# Editing a minibinder against a thioredoxin domain-containing protein

The target is a thioredoxin domain-containing protein from Betaproteobacteria.

Target sequence: MLGTAAALATAHWAGALAQPVSAAAEEAKAPPLPSLGSVLDVPRLTLLDGSVFDPARTQGQPLLVYWWSSTCPFCALQSPSMDKLWQSQKGRGLQMVALSIDKKPEDAVAYLKKKGYSFPAGWASPEWRKAFPKPKGLPITLLRGRDGKLLLAEKGQMFAEDVEAIAGLI

Starting binder: SKKREQETINTPEYQRLKAEFLRTFAELQAVYRKYGLPVEDLVPIKVQKGIITPEEIRQHIATMREHMAELERKFREEEEAQ

The two are predicted to dock like this:
Amino acid sequence: MLGTAAALATAHWAGALAQPVSAAAEEAKAPPLPSLGSVLDVPRLTLLDGSVFDPARTQGQPLLVYWWSSTCPFCALQSPSMDKLWQSQKGRGLQMVALSIDKKPEDAVAYLKKKGYSFPAGWASPEWRKAFPKPKGLPITLLRGRDGKLLLAEKGQMFAEDVEAIAGLI
Amino acid sequence: SKKREQETINTPEYQRLKAEFLRTFAELQAVYRKYGLPVEDLVPIKVQKGIITPEEIRQHIATMREHMAELERKFREEEEAQ
């Protein structure tokens, strides 16, 4: 019985790439958005430009966390306003980390070059995401206030006006 | 923010665009399912948080169609590389 079942399973598995967990299966396990007022601790991350996001240097400053990918159509619609917000508010102390969930970091690098976005961006590898999991949905926009507590948590595409309005919360 | 204008939502033109948006979104979800991509990551602008204008609806439809075509090309290329 088991030998026959194993042979059939082997035949089915011969064509599969060891069944890596699909992106859909990983997203099904993703947590909900964190609650407003909760503490948001973002781990250290080497950014795609080679610089380092160091959470200790963000203490006392507002921190914008933006989850995206190069293949996300609604991220494509939101990212221009996120970049405009970054450019206009970085001189007022806004800190930012844009977290790509692209399977290959090279795709995130190529995308950022093509679009000309200037916001700080890093690749949130599967390993890094063990310490800071992506909430369910994409794009995800989180604003941590100066006291380290979450002021805004949005799942999905925001209107450009609502992205602009984040400046009033900083 | 609830600063969006309330206008034109009951016109035949607006209803046609809304229907086209919904059809296009359903097609994009089907492409995601076809290629094992997480449908839960498809979270467009939410009309209940404000009124989306006809121009914005057209832009979203165009963006979704462009991305569907790009995904189909990408996965066909991956199949050929195997």

Every structure and outcome here is a computed prediction, untested by experiment.

## Mutant 1

Would the binder edits Y32D, E40G and D41N strengthen its grip on the target? No, they weaken the predicted grip, so the starting design remains the baseline. Binder Asp41 forms a salt bridge with target Lys134, whereas neutral Asn41 rests against target Phe74 in a shifted pose. Binder Gly40 gains a backbone hydrogen bond to target Leu138, but Asp32 loses the tyrosine's light contacts. No single edit can be blamed.

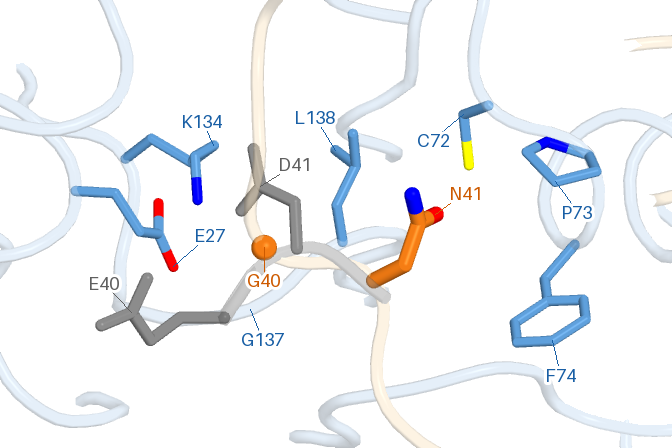
D41N and E40G, with old side chains gray, new ones orange, and target residues including Phe74, Lys134 and Leu138 blue. Dashes in these pictures mark polar contacts in a single prediction; the text goes by what most predictions agree on, which may be fewer bonds.

## Mutant 2

Do Y32M, P44A and K46A reduce the binder's hold? Yes, the predicted hold is greatly reduced. In the baseline, Pro44 lies against target Phe74, and Lys46 hydrogen-bonds to the backbone of target Lys155. The mutant cannot be placed reliably on the target, so its contacts offer no explanation.

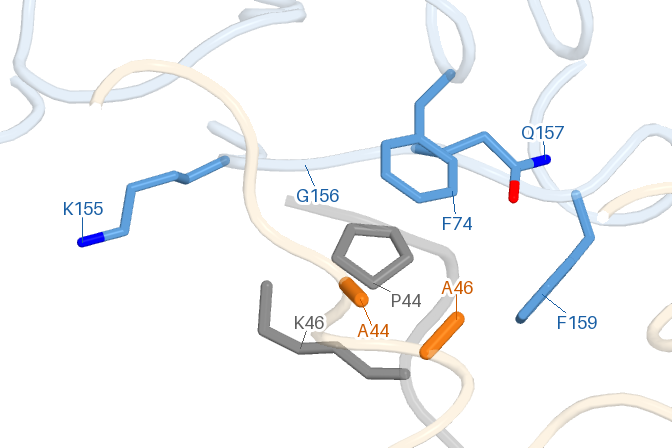
K46A and P44A, shown with target Phe74, Lys155 and Gln157.

## Mutant 3

Do V43T and Q48P favor or disfavor binding? They strongly disfavor it in the prediction. Binder Thr43 keeps valine's packing against target Lys155 and Gly156 but lacks its backbone hydrogen bond to Gln157. Binder position 48 has no lasting contact before or after, though proline could restrict the loop's shape.

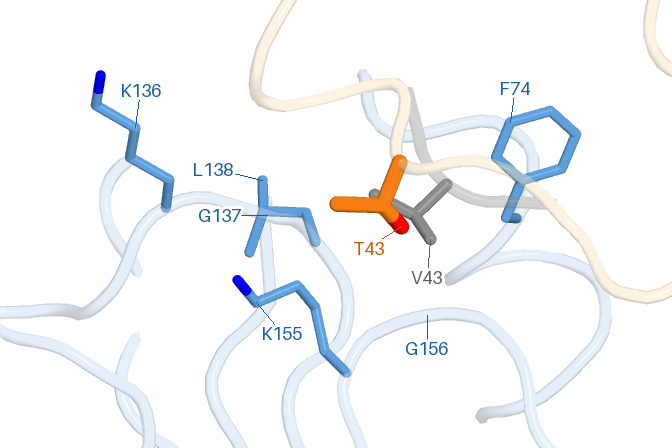
V43T amid target Leu138, Lys155 and Gly156.

## Mutant 4

Suppose E40Y and K49R were present: would this be a poorer binder? Yes, a far poorer one is predicted. Where binder Glu40 only grazes the surface, Tyr40 lies against target Glu27, Ile101, Lys134 and Leu138. Binder Arg49 adds a salt bridge to target Glu154. The pose moves, however, and binder Leu28 trades target Phe74 for Pro73, so the added contacts may come at the expense of overall fit.

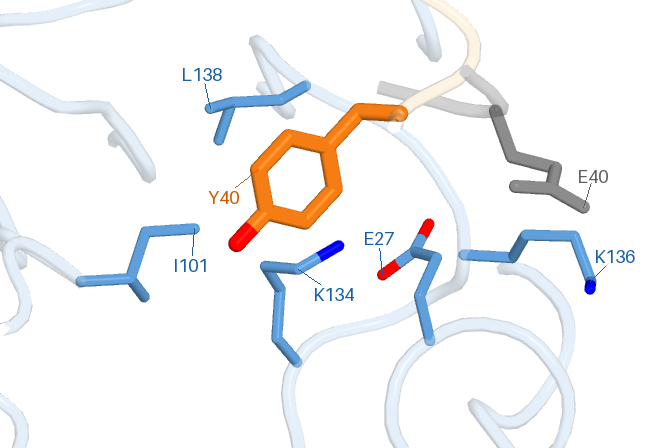
E40Y with target Glu27, Ile101, Lys134 and Leu138.

## Mutant 5

Does binding get worse or better with F25Y, L28D and V43T? Much worse, the prediction says. Binder Phe25 and Leu28 both cover target Phe74, and their replacements do not. Binder positions 43 and 45 also lose their hydrogen bonds to target Gln157. Adding polarity and charge around an aromatic ring is a plausible cost, though these edits are not separated.

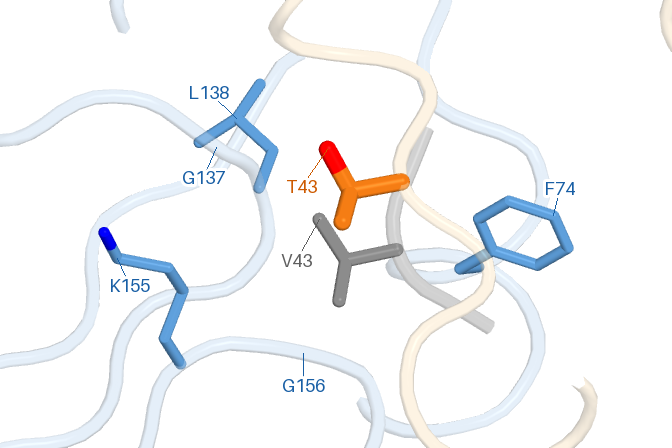
V43T beside target Phe74, Gly137 and Leu138.

## Mutant 6

Would R4K and I45Y strengthen the grip? No, the modelled grip weakens. Binder Tyr45 retains isoleucine's contact with target Phe159 but gives up both packing and a hydrogen bond with Gln157. Binder position 4 stays out of the interface, which suggests that the bulky ring at 45 is the difficulty.

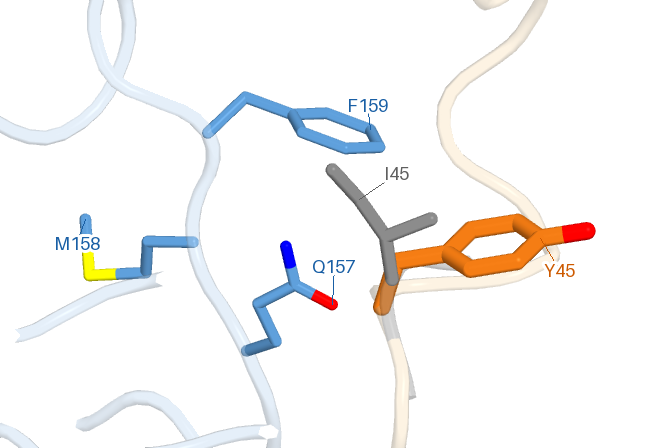
I45Y with target Gln157, Met158 and Phe159.

## Mutant 7

Do V43T, I45P and H67F loosen the hold? No, the predicted hold becomes firmer, and all three edits enter the baseline. Binder Thr43 keeps the backbone bond to target Gln157 and adds hydrogen bonds to Leu138, while binder Pro45 still meets target Gln157 and Phe159. Binder Phe67 extends histidine's contacts with target Thr71 and Pro73 to Cys72 and Ala76.

That largely nonpolar patch may prefer phenylalanine, and proline may steady the loop. V43T also appears in mutants 3 and 5, so its accompanying edits evidently matter.

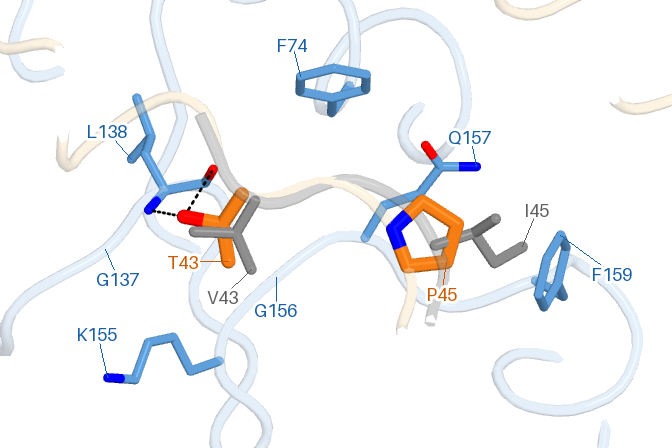
V43T and I45P with target Leu138, Gln157 and Phe159.

## Mutant 8

Do R4Y and H60A favor or disfavor binding? They are predicted to do neither, and the baseline stands. Binder His60 touches target Phe74 and Leu77 and hydrogen-bonds to Gln157; Ala60 merely brushes Leu77. Binder Tyr4 makes no stable contact. A shift in pose brings binder Phe21 onto target Phe74, perhaps compensating.

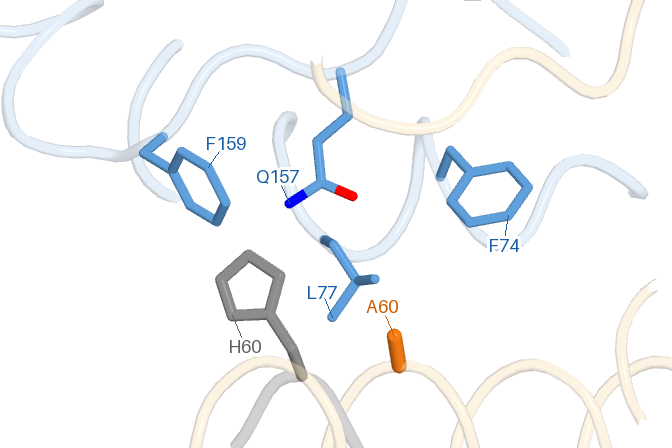
H60A with target Phe74, Leu77 and Gln157.

## Mutant 9

Suppose we make D41A, M64F and F67I: is the binder poorer? No, it is predicted to be about as good, and the edits are not kept. Binder Ala41 loses the salt bridge to target Lys134, but removes a like-charge pairing with Glu27 and gains a backbone bond to Leu138. Binder Ile67 retains only target Pro73, while binder Phe64 reaches Pro73 as well as Phe74. Gains and losses may cancel.

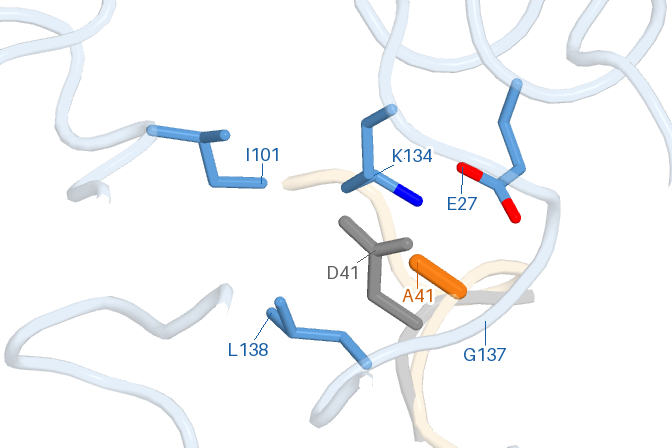
D41A near target Glu27, Lys134 and Leu138.

## Mutant 10

Is binding worse or better with T43K, H60W and K74R? Most likely neither, by the prediction, so the baseline stays. Binder Lys43 preserves the backbone bonds to target Leu138 and Gln157. Binder Trp60 still hydrogen-bonds to target Gln157, and binder Arg74 still pairs with target Asp107. Different side chains seem to be doing much the same jobs.

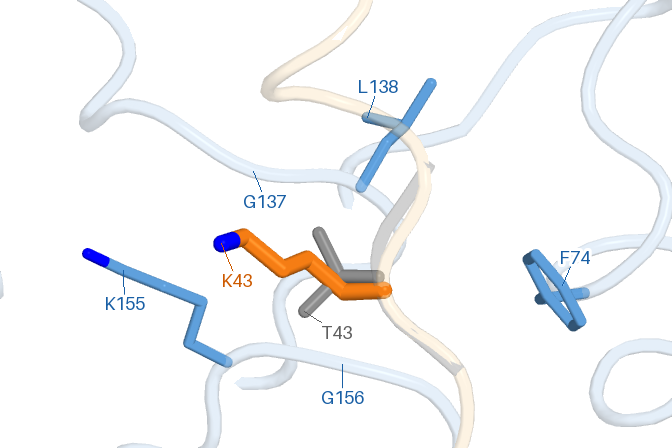
T43K with target Gly137, Leu138, Lys155 and Gly156.

## Mutant 11

Would D41E and T63I tighten the grip? No, computed binding stays roughly where it is, and neither edit is adopted. Binder Glu41 keeps the salt bridge to target Lys134 and adds hydrogen bonds to Gly137 and Leu138. Binder Ile63 adds target Ala76 to threonine's contacts. Meanwhile the pose shifts and binder Pro38 leaves target Ala23 and Glu27, possibly offsetting these gains.

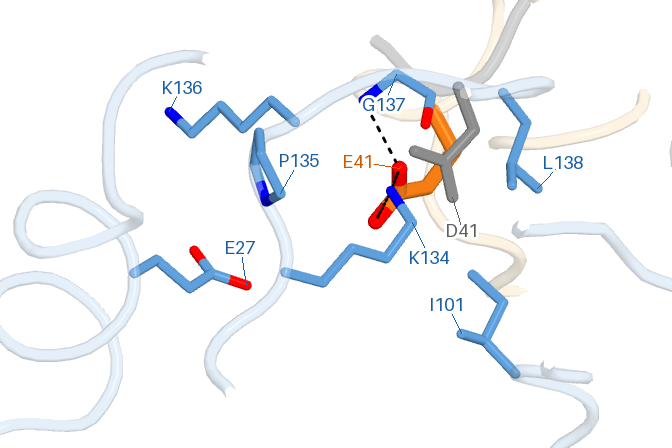
D41E with target Ile101, Lys134, Gly137 and Leu138.

## Mutant 12

Do L42Q and K74L reduce the hold? Yes, the modelled hold drops sharply. Binder Leu42 contacts target Pro73 and Phe74, but polar Gln42 keeps only Phe74. The binder's own Lys74 forms a salt bridge with target Asp107, which leucine cannot replace. Either the lost nonpolar packing or the lost charge pair could be responsible, or both.

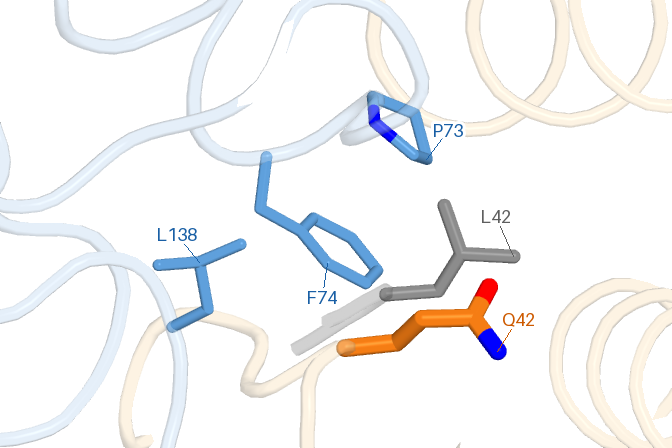
L42Q beside target Pro73, Phe74 and Leu138.

## Mutant 13

Do T8I and P44I favor or disfavor binding? They favor predicted binding, and both join the baseline. Neither isoleucine makes a lasting target contact, and binder Pro44's contact with target Phe74 disappears, so direct contacts do not explain the gain. The pose shifts, with binder Asp41 gaining hydrogen bonds to the backbone of target Gly137 and Leu138. Replacing the proline may let the loop settle differently.

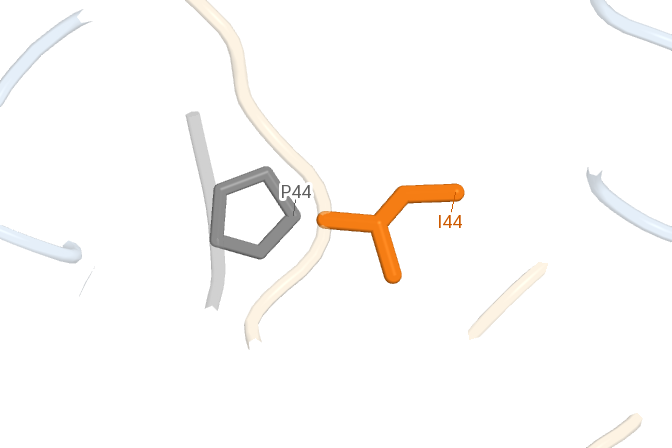
P44I, with the old binder overlaid on the new pose and no target residue near enough to draw.

## Mutant 14

Suppose F25M, P45Y and F67Y were present: would the binder be poorer? Yes, it is expected to be, and the baseline is unchanged. Binder Met25 still touches target Phe74, and Tyr67 adds a hydrogen bond to target Tyr111. Binder Tyr45 gains hydrogen bonds to target Glu154 and Gln157 but abandons proline's packing against Phe74 and Phe159 as the pose moves. Together with mutant 6, this suggests that tyrosine fits poorly at 45, without isolating it.

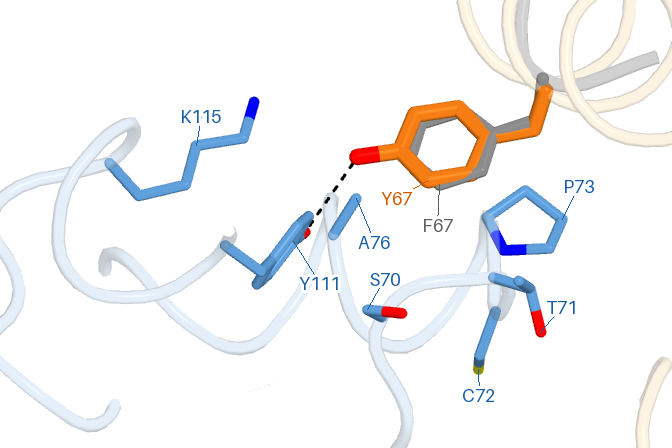
F67Y with target Thr71, Cys72, Pro73, Ala76 and Tyr111.

## Mutant 15

Does binding get worse or better with L22S and K46F? Worse, according to the prediction. Binder Phe46 rests on target Phe159, which lysine only skims, but the pose shifts and binder Val47 loses that same partner. Binder position 22 has no persistent target contact either way; serine there might destabilize its helix.

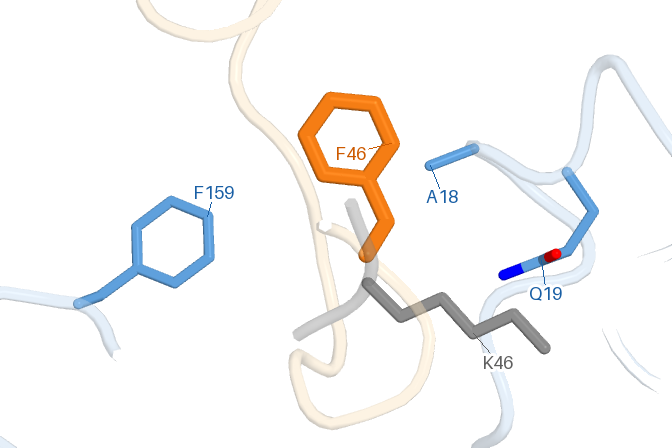
K46F with target Ala18, Gln19 and Phe159, the old binder overlaid on the new pose.

## What does this target want from a binder?

The best design is mutant 13, carrying T8I, V43T, P44I, I45P and H67F. It is predicted to bind far better than the start, with a confidently modelled interface.

Final binder: SKKREQEIINTPEYQRLKAEFLRTFAELQAVYRKYGLPVEDLTIPKVQKGIITPEEIRQHIATMREFMAELERKFREEEEAQ

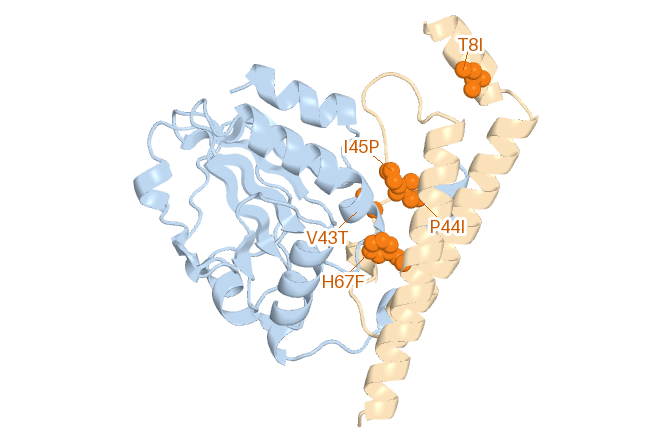
The final complex, with the target pale blue, the binder pale orange and side chains that differ from the start as orange spheres.

The predictions favor nonpolar cover for target Pro73 and Phe74, supplied by binder Phe21, Phe25, Leu28, Met64 and Phe67. In the binder's loop, they favor compact Pro45 against target Phe74, Gln157 and Phe159, with backbone hydrogen bonding to target Leu138. Binder Asp41, Lys74 and Glu78 pair with target Lys134, Asp107 and Lys104, respectively. A positive charge at binder position 74 looks worth keeping, while positions 41, 43 and 60 accept quite different side chains in some combinations.

The predictions disfavor mutants with polar replacements at binder positions 25, 28 or 42, tyrosine at 40 or 45, or proline at 48, though each comes with other edits. They also caution against adding bulk just to gain contacts, since a new contact can displace an existing one.